The target is an endosialidase from Clostridia.

Target sequence: MPVVSELIRIEDDGTISFGNYELATKSKLQDFEYKGDLYKVKTFHEITKLERNGMFVYESVPGTAVNHFAVDDSEVTFAVEGNQDAQITVQLEDDREYEVFIDGIAVGGMTTNVSGKLVLSVELNEGVRTEIRIAGR

Starting binder: GPRVILALDPNSPPYRAYIAKKFAILRYHREVIFKDSPEMQKRADAIVAAYKKDPTDMSDTLHKGDDLVDEYEEELKAQQ

A model of the two together, with the target as the first chain:
């Protein structure tokens, strides 16, 4: 599973996958159309970023690969892979409570800040898929 | 491997560690990437100063810092 060599793609289940932490130099792709929005990805070993219509969606430091990224009214879900510990930031609704699940196990609840972002520090190992679900309450 | 979830309470040690890591990245931009550009160093300082004046969103601050690096790299490419 792995890195997304075309930088971003739509999966058979209608979700998107993006990011390639294996790249030595940054790569960017913009104007990627998905569900009526325009996405931009920037990715390499130091960072992976996703924007929708110029707005923040996802960021990891260092770079990651994200698979089956899905957003609905109440939750965000994705699988993530990387080769070192990562700080992952996701845009959500501001001032809202969320419960975080890693590989199906609840690891805690938290309330987003005034900017609507939630930050996770996650240990990642290359070749190991980590499934993250951030569920609104 | 073990998974670590940071509590995003601004007063918590995990949040302070998250902030410190992002500042370290911004310092690297300023001191290493922009070492030969006092103008870019000044702009990097302004990004950090804006965060300190209104410390609500470190991810936005890092995003701006990263975009500044992209701008500088494009300028260097255009000069060659």
């Amino acid at each position: 599973m792995p890195v997304v060599s075309e930088l971003i793609r739509i999966e058979d289940d209608g979700t998107i996958s993006f990011g390639n932490y294996e790249l030595a130099t940054k790569s960017k792709l913009q104007d990627f159309e998905y569900k009526g929005d325009l996405y931009k990805v920037k990715t390499f070993h130091e960072i992976t970023k996703l924007e929708r219509n110029g707005m923040f969606v996802y960021e990891s430091v260092p770079g990651t690969a994200v698979n089956h990224f899905a957003v609905d009214d109440s939750e965000v879900t994705f699988a993530v892979e990387g080769n070192q510990d990562a700080q992952i930031t996701v845009q959500l609704e501001d001032d809202r409570e969320y419960e975080v699940f890693i590989d199906g196990i609840a690891v805690g609840g938290m309330t987003t800040n005034v900017s609507g972002k939630l930050v996770l520090s996650v240990e990642l190992n290359e070749g190991v898929r980590t499934e993250i679900r951030i569920a609104g309450r | 491997g073990p998974r670590v979830i940071l509590a995003l309470d601004p007063n918590s040690p995990p949040y302070r560690a998250y902030i410190a890591k992002k500042f370290a990245i911004l310092r690297y931009h300023r001191e290493v990437i922009f070492k030969d550009s006092p103008e870019m160093q000044k702009r990097a300082d302004a990004i950090v100063a804006a965060y300190k004046k209104d410390p609500t969103d470190m991810s936005d601050t890092l995003h701006k810092g990263d975009d500044l690096v992209d701008e500088y790299e494009e300028e260097l490419k255009a000069q060659q």

Every structure and outcome here is a computer prediction, and none has been measured in a lab.

## Mutant 1: A7G + D67K

A7G + D67K leaves the binder's predicted hold on the target tighter than at the start. In the binder's third helix, D67 formed a salt bridge with target K49. Lysine instead pairs with target E51 and hydrogen-bonds to the backbone of G54.

In the loop after the binder's strand, A7 only grazed the target, whereas glycine makes a backbone hydrogen bond with target V119. Binder R3 and I5 also gain backbone bonds, to target E123 and S121. Both mutations enter the baseline, the best design so far.

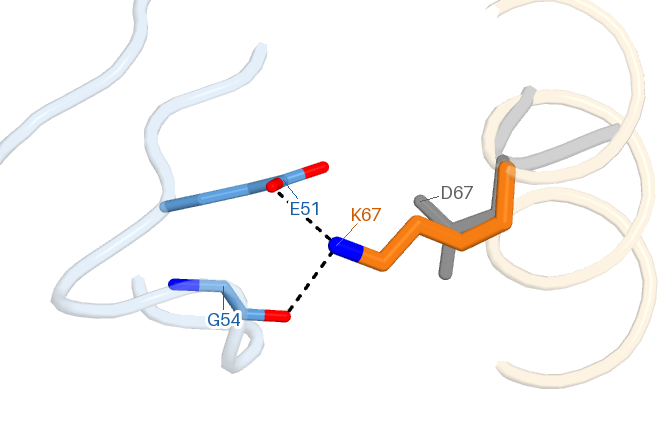
D67K near target E51 and G54, with the old binder laid onto the new pose, the old side chain gray, the new one orange and target residues blue. Here and below, any dashes link polar atoms that lie close in one sampled model; the discussion ignores those that don't recur across predictions.

## Mutant 2: K67D

Bearing K67D, the binder is predicted to bind less strongly than the baseline. The reversal gives up the bonds to target E51 and G54 and puts a negative charge beside E51. This suggests that lysine helps in its own right, by complementing that acidic residue, and it stays.

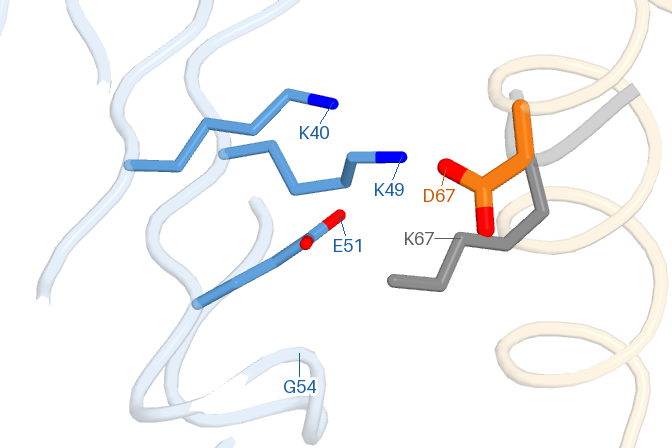
K67D with target K40, K49, E51 and G54.

## Mutant 3: H63Q

The computed verdict on H63Q is reduced binding. Binder H63, in the third helix, hydrogen-bonds to target K49 and rests against K49, E51 and F56. Glutamine still touches F56 but moves its hydrogen bond to E51. A flexible amide probably fills this site less well than the flat histidine ring.

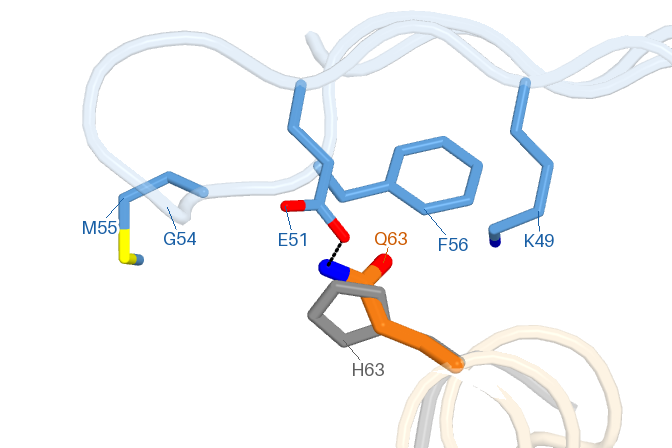
H63Q among target K49, E51, G54, M55 and F56.

## Mutant 4: I5L + S59A

The binding prediction for I5L + S59A is a loss. Binder S59, in the third helix, hydrogen-bonds to target E59 and T89. Alanine has no hydroxyl to make those bonds, and it also loses contact with target F56. In the strand, leucine preserves the backbone bond to target S121, but binder G7 loses its bond to V119. Either mutation could be responsible.

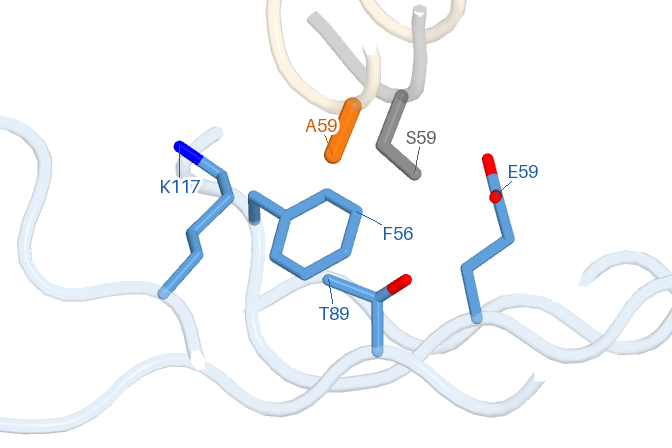
S59A beside target F56, E59, T89 and K117.

## Mutant 5: S59Y

S59Y leaves the modelled hold far looser than the baseline's, and no reliable bound arrangement emerges. The binder's small serine was tucked against target F56, T89 and K117, so a plausible explanation is that tyrosine's ring has no room there.

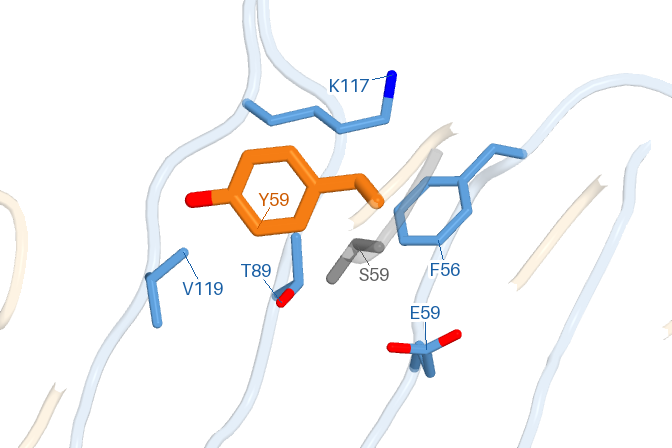
S59Y with target F56, E59, T89, K117 and V119.

## Mutant 6: R3Y + Y18S

With R3Y + Y18S, the binder is expected to bind far less strongly, and its position on the target becomes uncertain. Binder R3, just before the strand, supplied a salt bridge to target D103, while Y18 in the first helix lay against target A86 and Q87. The pair removes both a charge and a broad ring, and their costs cannot be separated here.

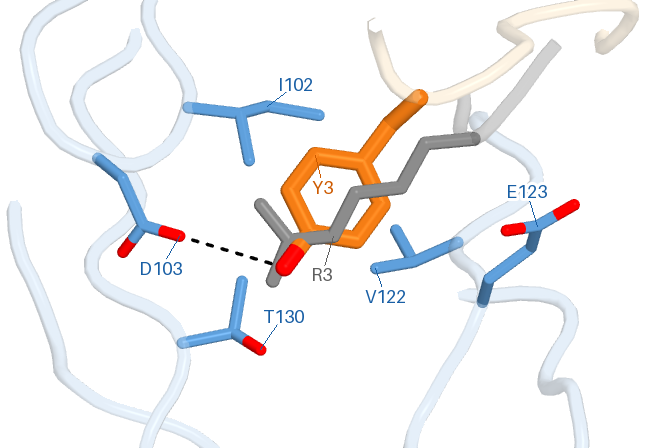
R3Y near target I102, D103, V122, E123 and T130.

## Mutant 7: H63Y

The predicted verdict on H63Y is sharply reduced binding, with no dependable complex to inspect. Tyrosine offers a ring, but it may be too long for histidine's place against target K49, E51 and F56. Together with H63Q, this suggests that the site is selective about both shape and hydrogen bonding.

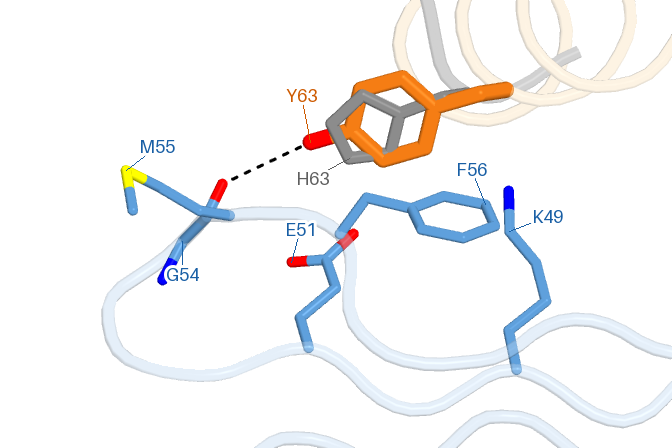
H63Y among target K49, E51, G54, M55 and F56.

## Mutant 8: L8M

The computed call for L8M is a large loss of binding. Binder L8, in the loop after the strand, leaned on target Q87 and V119. Methionine is also hydrophobic, though longer and unbranched, yet the binder can no longer be placed with confidence. The contacts do not explain so large an effect.

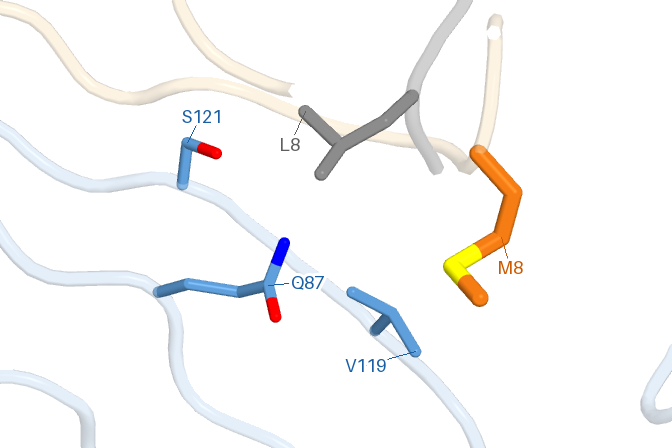
L8M laid onto the earlier design's pose, with target Q87, V119 and S121.

## Mutant 9: I5M + K67R

I5M + K67R loosens the predicted hold relative to the baseline. Methionine retains the strand's backbone bond to target S121. Arginine keeps the salt bridge with target E51 but loses the hydrogen bond to G54, which binder H63 picks up. Lysine may fit this spot better, although I5M could also account for the decline.

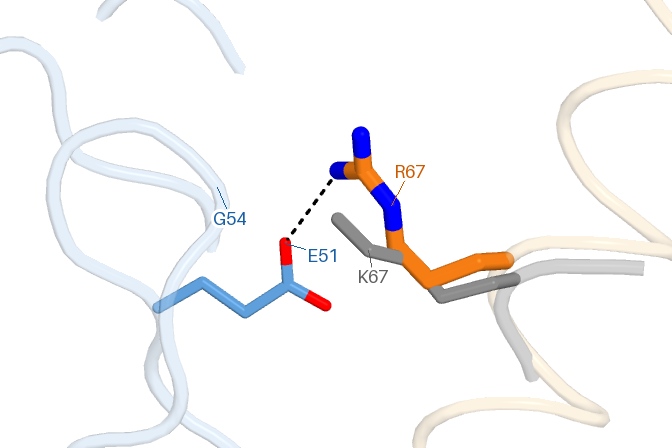
K67R beside target E51 and G54.

## Mutant 10: K22S

Carrying K22S, the binder is predicted to bind more strongly. In the first helix, binder K22 formed a salt bridge with target E59, hydrogen-bonded to Q87 and pressed against V61. Serine merely brushes V61, and the salt bridge between binder D57 and target K117 disappears too.

Lost contacts do not explain a gain. Perhaps confining a long, charged side chain at the interface cost more than its bonds repaid. K22S joins the baseline.

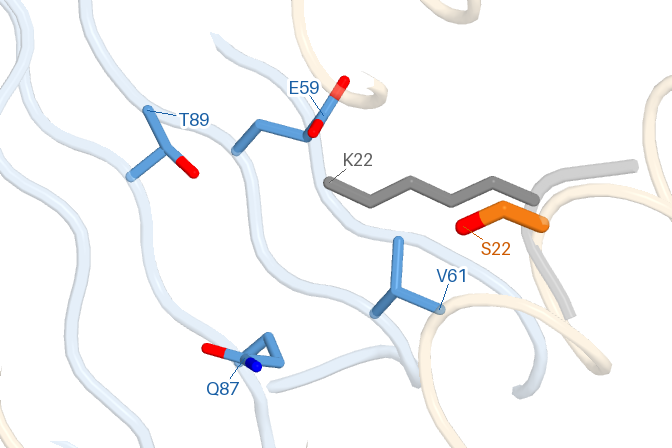
K22S with target E59, V61, Q87 and T89.

## Mutant 11: Y18Q

The modelled verdict on Y18Q is greatly reduced binding. Binder Y18 now lies against target V61 and Q87, and glutamine retains only V61. Farther along the first helix, binder K21 and I25 lose touch with target V61 and E46, respectively. New contacts in and after the strand do not compensate, which suggests that the large ring helps seat this helix.

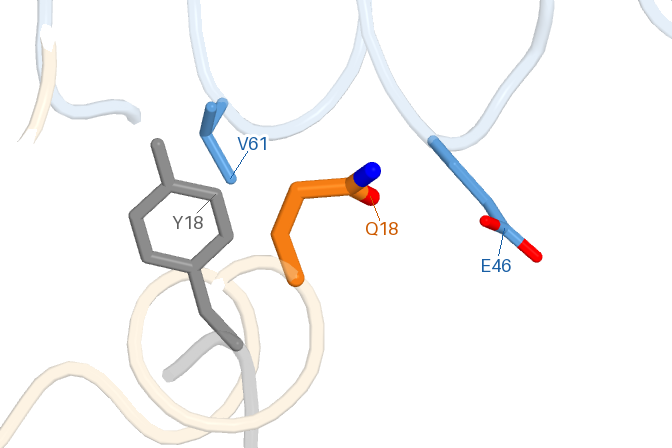
Y18Q near target E46 and V61, with the old binder laid onto the new pose.

## Mutant 12: L8S + P14I

The binding prediction for L8S + P14I is a large gain. Binder P14, in the first helix, scarcely reached the target, whereas isoleucine nestles against target D85, A86, S121 and V122. Meanwhile, serine at loop position 8 gives up most of leucine's contact with target V119.

The new hydrophobic packing is a tempting explanation, but neither mutation is tested alone. Both are carried into the baseline.

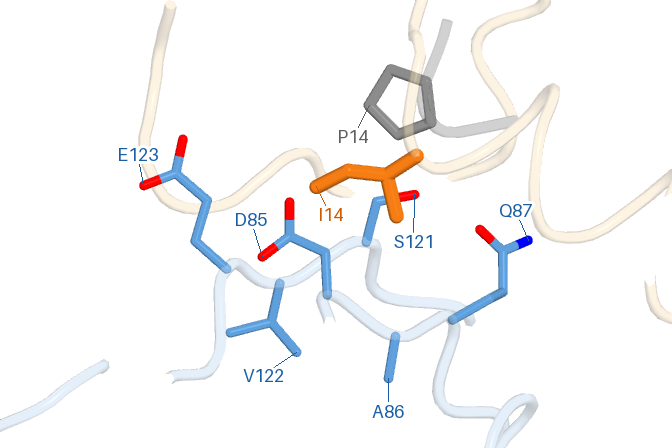
P14I among target D85, A86, Q87, S121, V122 and E123.

## Mutant 13: R3H + Y18L

R3H + Y18L leaves the computed hold looser than the new baseline's. Histidine keeps the backbone bond to target E123 but loses arginine's salt bridge to D103 and hydrogen bond to T130. Leucine stays against target Q87 while trading V61 for A86, and binder I14 loses contact with target D85 and S121. Both mutations may contribute.

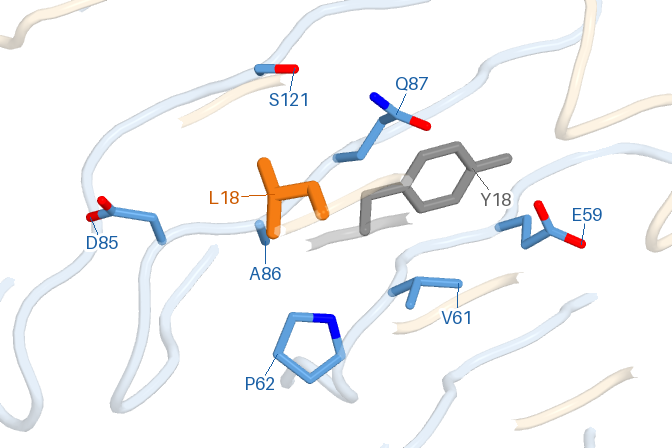
Y18L with nearby target residues, including V61, A86 and Q87.

## Mutant 14: G7S

Bearing G7S, the binder is expected to bind less strongly. The backbone bond to target V119 disappears, and serine finds no lasting contact in its place. The starting alanine lacked this bond too, so glycine, with no side chain, may let the loop turn or approach in a way that neither allows.

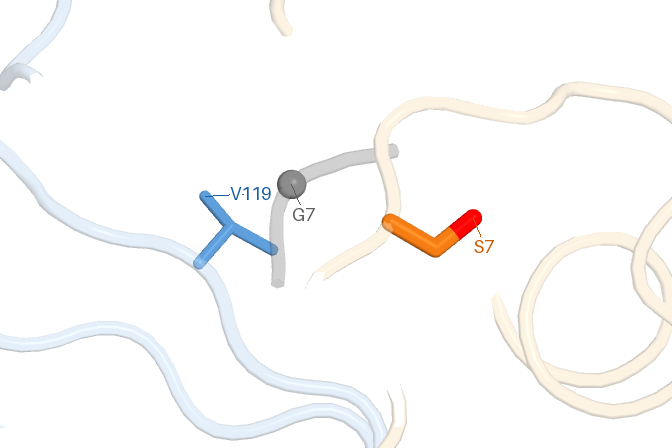
G7S beside target V119.

## Mutant 15: L6V + I25R

The predicted verdict on L6V + I25R is much weaker binding. In the strand, binder L6 covered target V100, G108 and G109, and the shorter valine exchanges G109 for M110. In the first helix, binder I25 sat against target E46 and I47, but arginine finds no stable partner, despite E46's opposite charge. Binder I14 and Y18 also lose packing, hinting that the helix shifts.

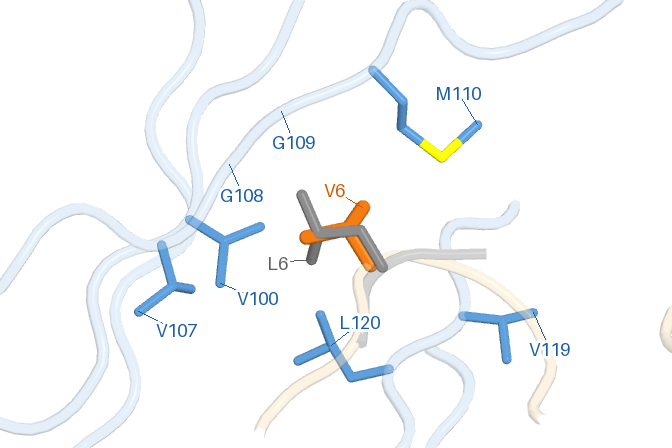
L6V with nearby target residues, including V100, G108, G109 and M110.

## Mutant 16: V4S + I25E

The computed call for V4S + I25E is a large loss. In the strand, binder V4 fitted against the hydrophobic target residues I102 and V122, which serine only skims. Glutamate at position 25 makes no steady contact and may be repelled by target E46. Both mutations replace a hydrophobic side chain with a polar one, so lost packing is a likely cause at either site.

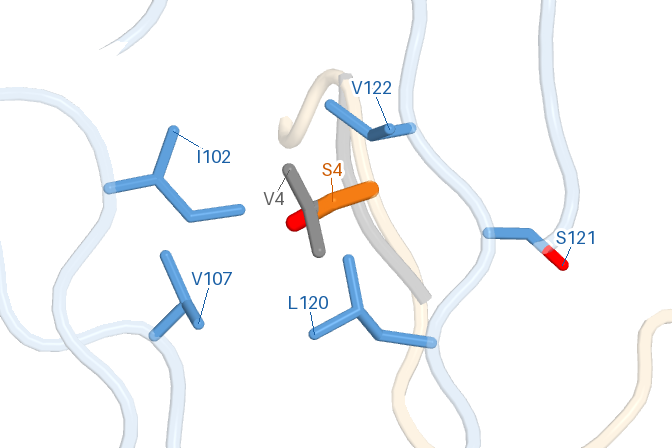
V4S near target I102, V107, L120, S121 and V122.

## Mutant 17: L6Y + L62P

L6Y + L62P leaves the predicted hold far looser, without a trustworthy bound structure. Tyrosine may be too bulky for leucine's place against target V100, G108 and G109. Binder L62 had little contact with the target, but it sits in the third helix, where proline could break the backbone's hydrogen bonding and disturb neighboring binder H63.

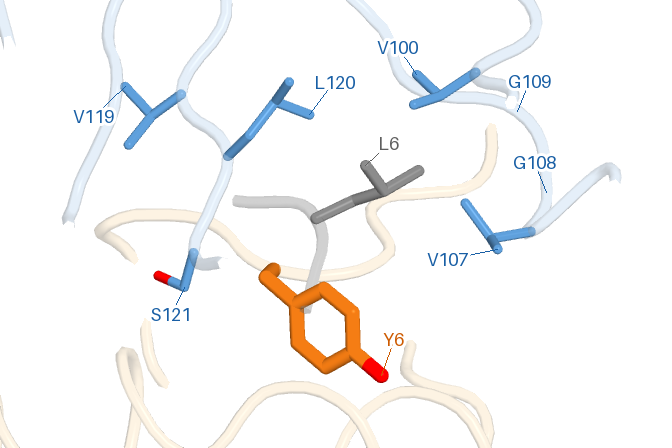
L6Y with nearby target residues, including V100, V107, G108 and G109.

## Mutant 18: S59K + D70Y

With S59K + D70Y, the binder is modelled as binding far less strongly, and no convincing placement is found. Both positions lie in the third helix. Binder S59 now touches the target only lightly, but lysine would add length and positive charge near target K117. Tyrosine at position 70 cannot reproduce aspartate's salt bridges with target K40 and K42. Either change could be costly.

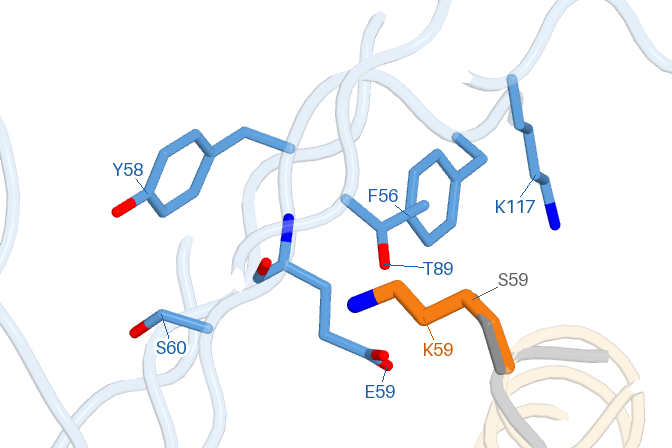
S59K laid onto the earlier design's pose, with target residues including F56, E59, T89 and K117.

## Mutant 19: I5T + A44L

The computed verdict on I5T + A44L is essentially unchanged binding. Threonine preserves the bond to target S121, which uses the backbone and so need not depend on isoleucine. Binder position 44, in the second helix, has no persistent target contact as either alanine or leucine. The baseline stays as it is.

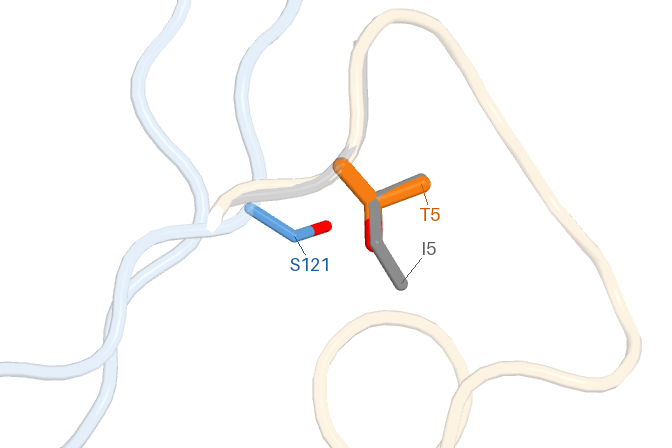
I5T beside target S121.

## What this target wants

The best design is mutant 12, which carries A7G + L8S + P14I + K22S + D67K. It is predicted to bind far better than the start, with a confidently modelled interface.

Final binder: GPRVILGSDPNSPIYRAYIAKSFAILRYHREVIFKDSPEMQKRADAIVAAYKKDPTDMSDTLHKGDKLVDEYEEELKAQQ

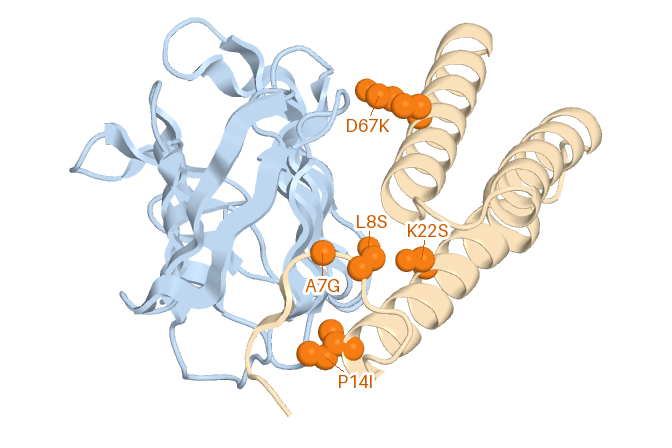
The final complex, with the target pale blue, the binder pale orange and side chains that differ from the start as orange spheres.

The predictions favor a binder whose backbone pairs with target V119, S121 and E123, with glycine at binder position 7. Along that stretch, the preferred design has R3 to meet target D103 and medium-sized hydrophobic residues at 4 and 6. Position 5 can accept threonine.

In the first helix, they favor packing: binder I14 against target A86 and V122, Y18 against V61 and Q87, and I25 against E46 and I47. Of these, only Y18 is supported by a single mutation. Serine is preferred to lysine at binder position 22, even at the price of a salt bridge.

In the third helix, they favor a small serine at 59, histidine at 63 and charges that complement the target. Binder K67 meets target E51, while binder D66, D70 and E73 pair with the target's lysines K28, K40, K42 and K49.

The predictions argue against tyrosine at binder positions 59 or 63, methionine at 8, glutamine at 18 or 63, and aspartate at 67. More tentatively, since the evidence comes from paired mutations, they also disfavor polar residues at 4 and 25 and proline within the third helix.